# Substitutions in a nanobody directed at an ArsR-type protein

The target was a bacterial HTH arsR-type domain-containing protein.

Target sequence: MIAQYEKLFKALGDKSRLRILKMLELRPMCVCEIRYILKLSQPTVSGHLKILKEAGLVKDKKNGLWVTYSIKKDRLNNGVLNILKNLEKDSQIRKDLKLVESISREIVSRL

Starting nanobody, numbered sequentially along the chain: QVQLVESGGGLVQPGRSLRLSCAASGYTDPFPVMAWYRQAPGKQRELVASIFVDGITVYADSVKGRFTISRDNGKNTVYLQMNSLKPEDTAVYYCNVGARRYWGQGTQVTVSS

Co-folded model of the target and the binder:
């Protein structure tokens, strides 16, 4: 129990990972879309996603040639997302979410 | 409510040009991405071109060098200049914003020899 909570809170203690969680609340996303919005390298984004997945916050699904990530829905994670609700007022989070609504894998994979 | 109005479609001979326009209303800020898609009979809708608010453009391989996408951020309007048209460009062309969320009614482009 304590070790699970330690891993969870360590995963939440990063600006990029908080941004990823808020973006994934809107819809499942591929690494390419997350990279585009965060302006980070693929290894860096994949490392963040691995930390989030190991903390039980996100899951991945292979869809043919690409992998999508989504929030792992459960009671604990719903509580976490509730704690983070006020981040929707943050200027960076607002900018991120506007981009999530405007881009797609099809568009950004061709950059 | 966002509304998209396409114009500029028509019937033309191969090798001719058309210019499509799409005006977006019901939204005050410039869309981060505006795009044109097309759908030929019996085929899936495909991306033709997209343009980001900062001017970055993306094109399908089949239209590179022939089509040019542009936008007027002040009017939330996107344009598609289609040069050297081929019969295979025949399709209904759709304006899109919001990552496939908002679509226009479509405008028919027919290229017939």
């Amino acid at each position: 129990m304590i070790a699970q909570y330690e891993k969870l809170f360590k995963a939440l203690g990063d600006k990029s990972r908080l941004r990823i969680l808020k973006m994934l609340e809107l819809r499942p996303m591929c690494v390419c879309e997350i990279r585009y919005i965060l302006k980070l390298s693929q290894p860096t984004v994949s490392g963040h996603l691995k930390i989030l997945k190991e903390a039980g916050l996100v899951k991945d699904k292979k869809n043919g040639l690409w992998v999508t990530y989504s929030i792992k829905k459960d009671r604990l994670n719903n509580g976490v997302l509730n704690i983070l609700k006020n981040l929707e007022k943050d200027s960076q989070i607002r900018k991120d979410l506007k981009l999530v609504e405007s881009i797609s894998r099809e568009i950004v994979s061709r950059l | 409510q966002v509304q998209l109005v396409e114009s500029g479609g028509g019937l033309v001979q191969p090798g001719r040009s058309l210019r499509l326009s799409c005006a977006a209303s019901g939204y005050t800020d410039p869309f981060p991405v505006m795009a044109w898609y097309r759908q030929a009979p019996g085929k899936q809708r495909e991306l033709v071109a997209s343009i980001f608010v900062d001017g970055i453009t993306v094109y399908a391989d089949s239209v590179k060098g022939r089509f040019t996408i542009s936008r007027d951020n002040g009017k939330n309007t996107v344009y598609l200049q289609m040069n050297s048209l081929k019969p295979e460009d025949t399709a209904v062309y759709y304006c899109n914003v919001g990552a496939r969320r908002y679509w226009g009614q479509g405008t028919q482009v027919t290229v017939s020899s």

All structures and effects described here were computed, and none was confirmed by experiment.

## 1. A99R

The predicted verdict on A99R was a gain in binding. The starting nanobody could not be placed reliably, whereas the new CDR3 arginine lay against target R27, S102, I103 and S104. It formed a hydrogen bond to the backbone of I103, and its own backbone bonded to that of target E101. These bonds plausibly outweighed the like charge of R27 nearby. The variant became the parent sequence.

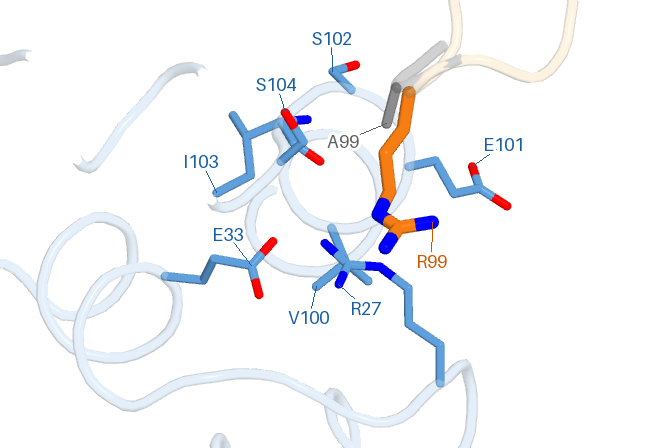
A99R beside target R27 and V100 to S104, with the old side chain gray, the new one orange and target residues blue. Only one of the repeated predictions is pictured each time, with dashes for its possible hydrogen bonds; some don't hold up in repeat predictions, and the text doesn't count them.

## 2. P32E and Y59F

P32E with Y59F was expected to improve binding. In CDR1, proline had touched target S102, and glutamate also reached target K98, whose charge complements it. In CDR2, either ring at position 59 only grazed target R110. The contacts pointed to position 32, although this variant did not separate the substitutions. Both were carried forward.

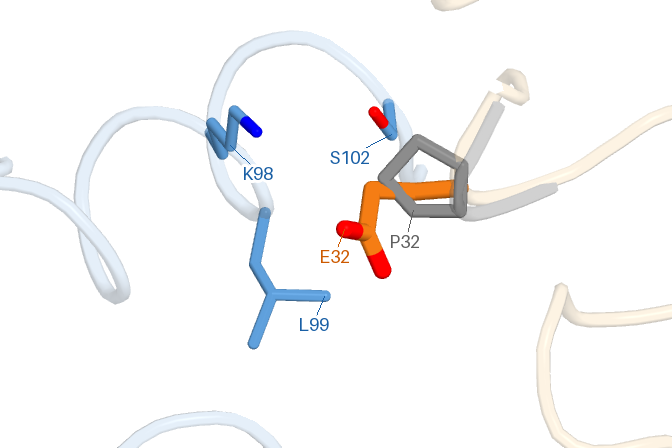
P32E with target K98, L99 and S102.

## 3. E32P and V33I

E32P with V33I probably impaired binding, according to the prediction. The restored proline kept target S102 but gave up target K98, while the larger side chain at neighboring position 33 exchanged target S102 for I103 and I107. Either CDR1 change could have been responsible, and neither was kept.

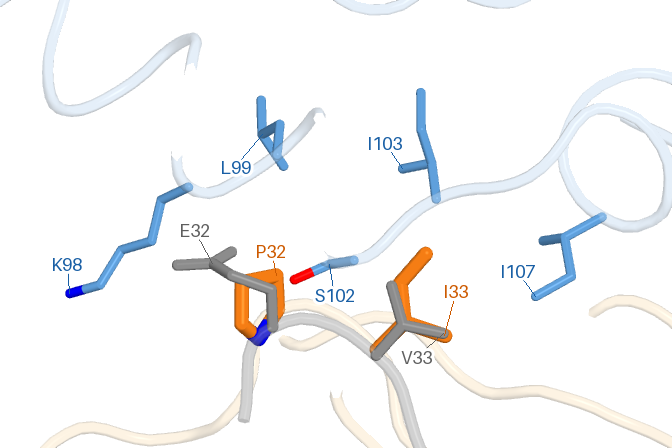
E32P and V33I with target K98, S102, I103 and I107.

## 4. E32D and G98R

Together, E32D and G98R sharply lowered predicted affinity. In the parent sequence, E32 met target K98 and S102, and G98 of CDR3 skimmed target E101. The variant had no dependable placement, leaving no contacts to show whether the shorter acid or the bulky arginine was responsible. It was discarded.

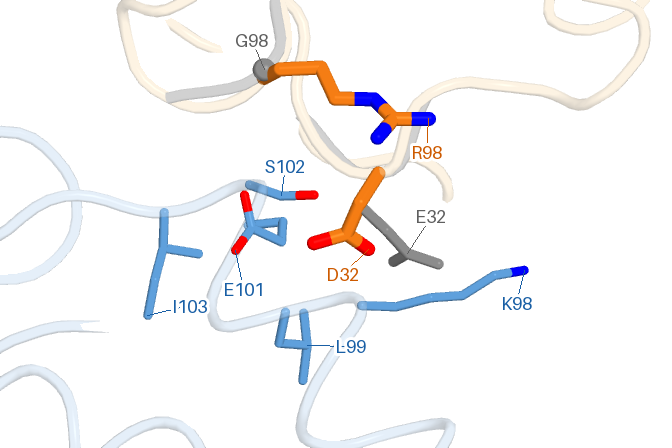
E32D and G98R laid onto the parent's pose, near target K98, E101 and S102.

## 5. R99Y

R99Y was classed as affinity-reducing in the prediction. Tyrosine still lay against target R27 and I103 and made a main-chain hydrogen bond with target E101. However, the bond to the I103 backbone disappeared, as did the S102 contact and a salt bridge between binder R100 and target E106. A rigid ring apparently followed this target loop less well than the flexible arginine, which was retained.

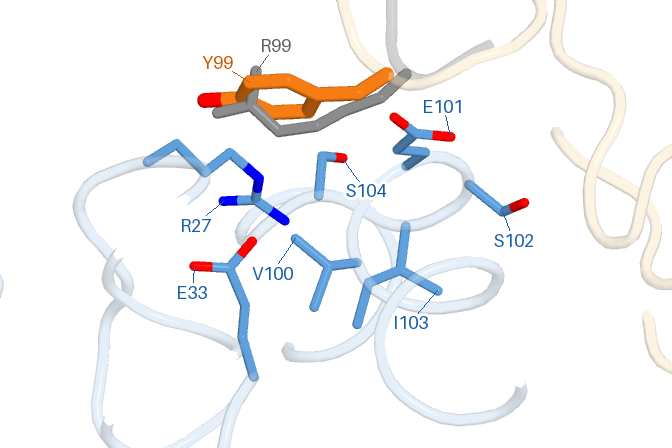
R99Y with target R27, E33 and V100 to S104.

## 6. F59Y and R99A

For F59Y with R99A, the computed verdict was a large loss. Position 59 stayed marginal to target R110. Alanine touched target S102 and I103 but lacked the R27 contact and the bond to the I103 backbone.

Elsewhere, binder L47 lost target I107 and R110, and binder V33 moved from S102 to I107. New hydrogen bonds from binder E32 to target Y36 and from binder Y37 to target E106 evidently did not compensate. Removal of the arginine was the likelier cause, and the parent sequence stood.

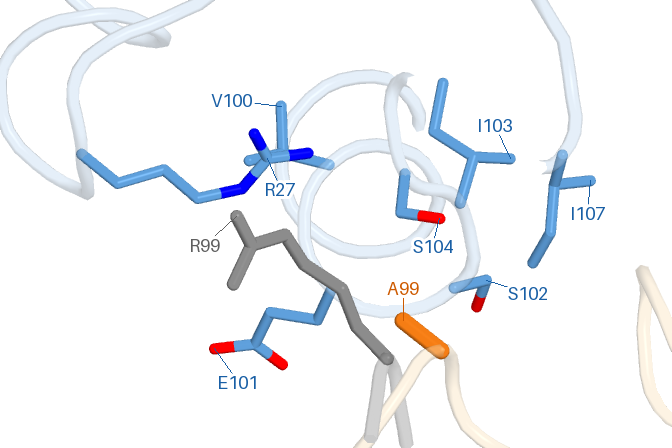
R99A with target R27, S102, I103 and I107.

## 7. G98L

G98L was expected to leave binding about as it was. Glycine had brushed target E101, and leucine made only glancing contact with E101 and S102. The position seemed to have room for a side chain but little surface to bury it against. Glycine was kept.

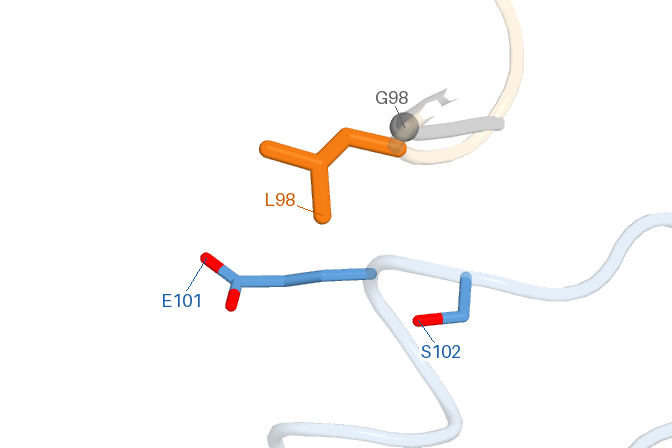
G98L with target E101 and S102.

## 8. R99Y and R100H

As modelled, R99Y with R100H probably weakened binding. Tyrosine again bonded to the main chain of target E101, but lost S102 and I103. Next to it in CDR3, histidine replaced the salt bridge to target E106 with a hydrogen bond. R99Y alone had already been unfavorable, so the histidine need not have contributed. Neither was adopted.

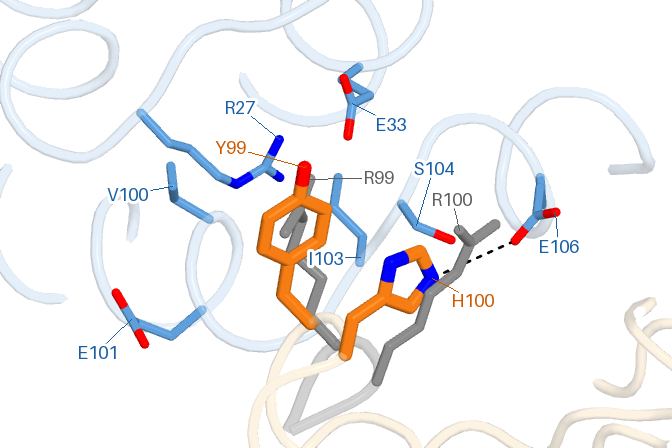
R99Y and R100H with target R27, E101, I103, S104 and E106.

## 9. F52N and I56V

The effect of F52N with I56V was a steep fall in predicted affinity. In CDR2, F52 had rested against target Y36, I103, I107 and L111, while I56 scarcely reached L111. No reliable complex emerged for the variant. A small polar amide would suit that hydrophobic patch poorly, though its effect was not isolated. The parent sequence was unchanged.

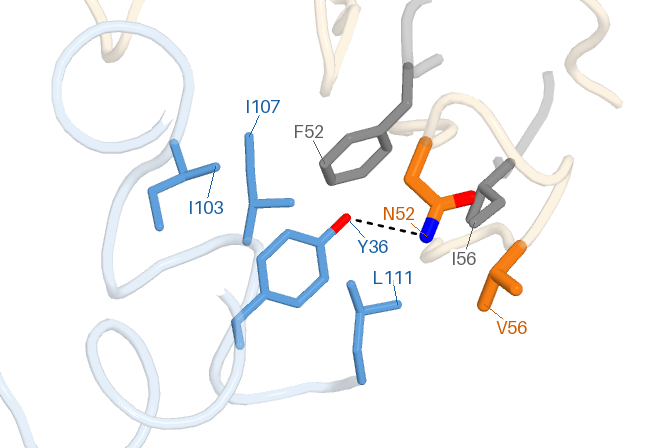
F52N and I56V with target Y36, I103, I107 and L111.

## 10. E32M and R101N

The prediction marked E32M with R101N as affinity-reducing. Methionine met target L99 in place of K98 and S102, and CDR3 position 101 lost its faint contact with target E101. In addition, binder R99 lost target S102 and its bond to the I103 backbone, and binder R100 lost its salt bridge. One or both substitutions may therefore have unsettled CDR3, and the pair was dropped.

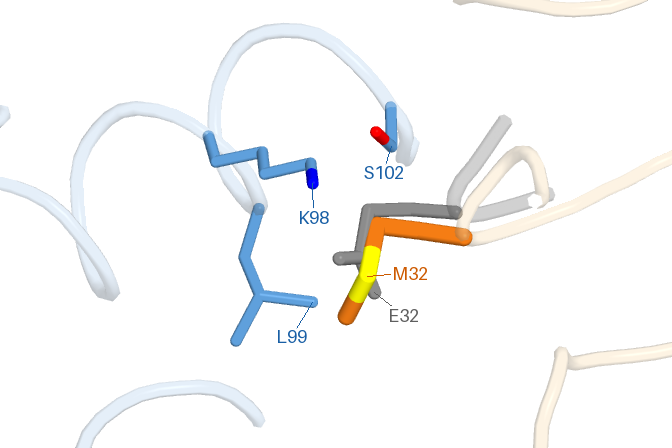
E32M with target K98, L99 and S102.

## 11. S50A

S50A was judged a gain in computed binding. Both residues at this CDR2 position sat against target I107, so no new contact explained the result. Removing a hydroxyl beside a hydrophobic side chain may have made burial less costly. A50 entered the parent sequence.

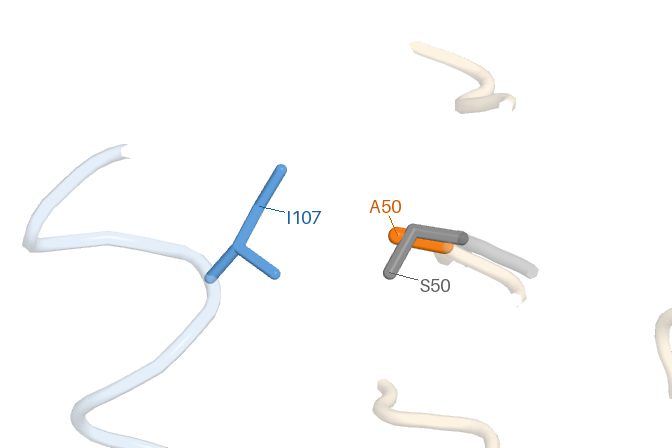
S50A with target I107.

## 12. R99Y with A50 present

On the updated parent sequence, R99Y was expected to weaken binding. Both residues made the main-chain bond with target E101, but tyrosine, while gaining S104, lost S102, I103 and the bond to the I103 backbone. That bond had been absent from the earlier tyrosine complexes too, suggesting that it underlay the preference for arginine. R99 stayed.

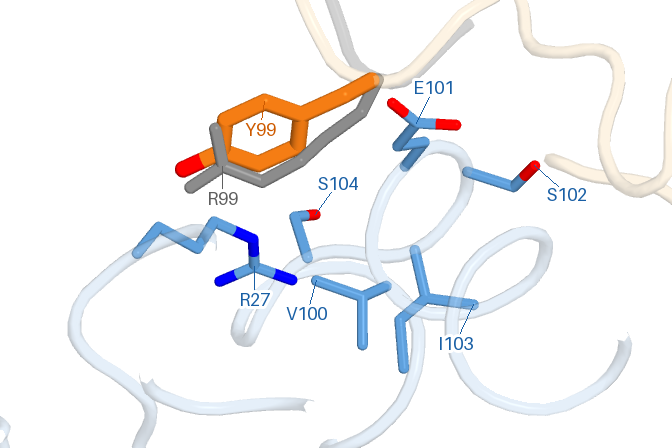
R99Y with target R27 and V100 to S104.

## 13. F52Y and R99Y

F52Y with R99Y probably impaired binding severely, on the computed evidence. F52 had contacted target Y36, I107 and L111, and R99 had held the loop around target I103, but the variant could not be positioned with confidence. The loss exceeded that from R99Y alone, hinting that a hydroxyl was unwelcome at the hydrophobic patch. Both substitutions were set aside.

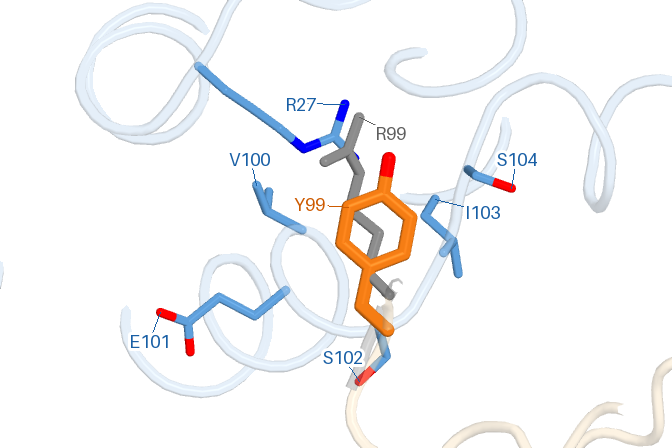
R99Y laid onto the parent's pose, near target R27 and V100 to S104.

## 14. R100N

R100N left predicted affinity essentially unchanged. The salt bridge to target E106 vanished, and asparagine found no lasting contact. The bridge thus appeared dispensable, perhaps because ion pairs often barely repay the cost of shedding water. The parent sequence kept R100.

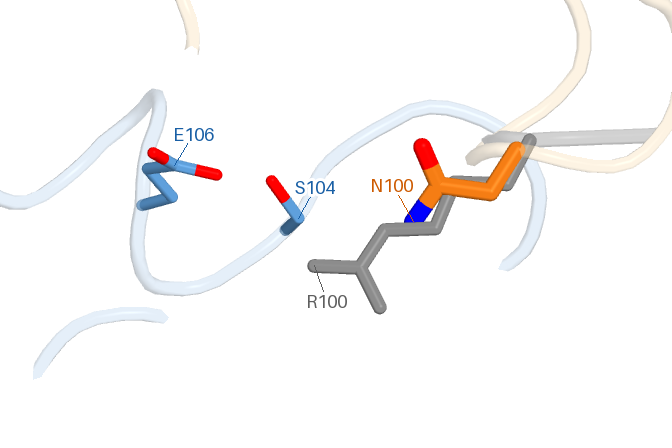
R100N with target S104 and E106.

## 15. E32Y and G98K

E32Y with G98K was classed as affinity-enhancing in the prediction. Glutamate had touched target L99 and S102 and formed a salt bridge with target K98. Tyrosine gave up that bridge, lay against target Y36, L99, S102 and I103, and hydrogen-bonded to Y36. Binder V33 also gained target I107, whereas the binder's new K98 only grazed target E101. The broader aromatic contact was the likelier explanation, although it was not tested alone. Both were carried forward.

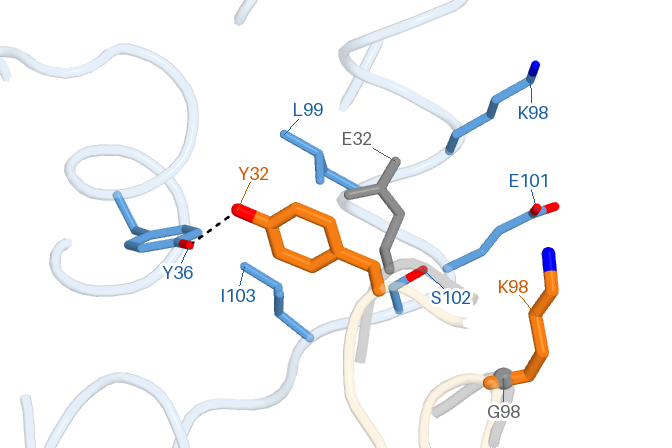
E32Y and G98K with target Y36, K98, L99, E101, S102 and I103.

## 16. F59Y

The predicted verdict on F59Y was neutral. Either ring made only slight contact with target R110, so the hydroxyl seemed immaterial. This suggested that positions 32 and 99 had driven variants 2 and 6, respectively, although the backgrounds differed. F59 was retained.

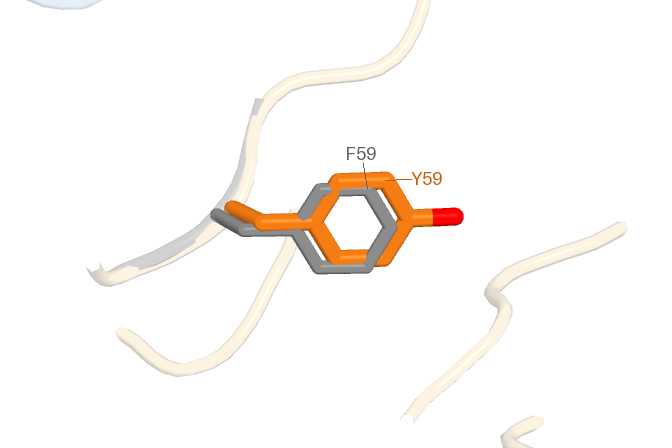
F59Y, with no target residue near enough to be drawn.

## What the predictions favored

The best design was variant 15, which differed from the start by P32Y, S50A, Y59F, G98K and A99R. Its predicted binding was far better than that of the starting nanobody, and its interface was modelled with confidence.

Final sequence: QVQLVESGGGLVQPGRSLRLSCAASGYTDPFYVMAWYRQAPGKQRELVAAIFVDGITVFADSVKGRFTISRDNGKNTVYLQMNSLKPEDTAVYYCNVKRRRYWGQGTQVTVSS

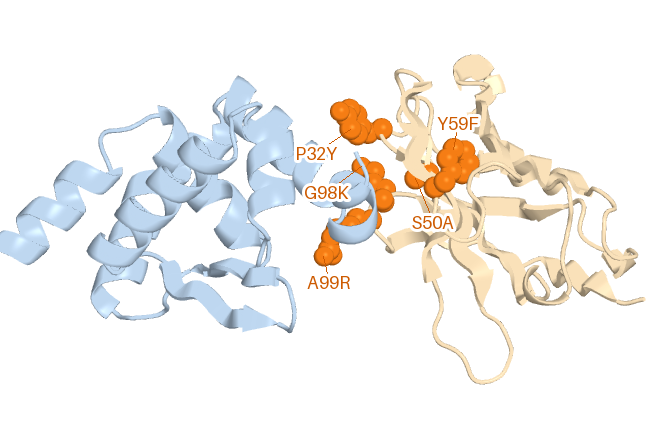
The final complex, with the target pale blue, the binder pale orange and side chains that differ from the start as orange spheres.

The predictions favored a nonpolar face over target I107 and L111, supplied by binder V33, L47, A50, F52 and V58. Within it, alanine was preferred to serine at position 50. Both variants with a more polar residue at position 52 fared far worse, so such changes appeared best avoided, although each came with a second substitution.

At binder position 99, the preference was for arginine, which bonded to the backbone of target I103 despite the nearby positive charge of R27. Alanine and tyrosine were both disfavored. At position 32, the best design used a tyrosine, introduced alongside G98K, that combined broad contact with a hydrogen bond to target Y36.

Binder positions 59, 98 and 100 each tolerated the single substitution tested. Overall, the modelled target rewarded hydrophobic cover and well-placed hydrogen bonds more than salt bridges.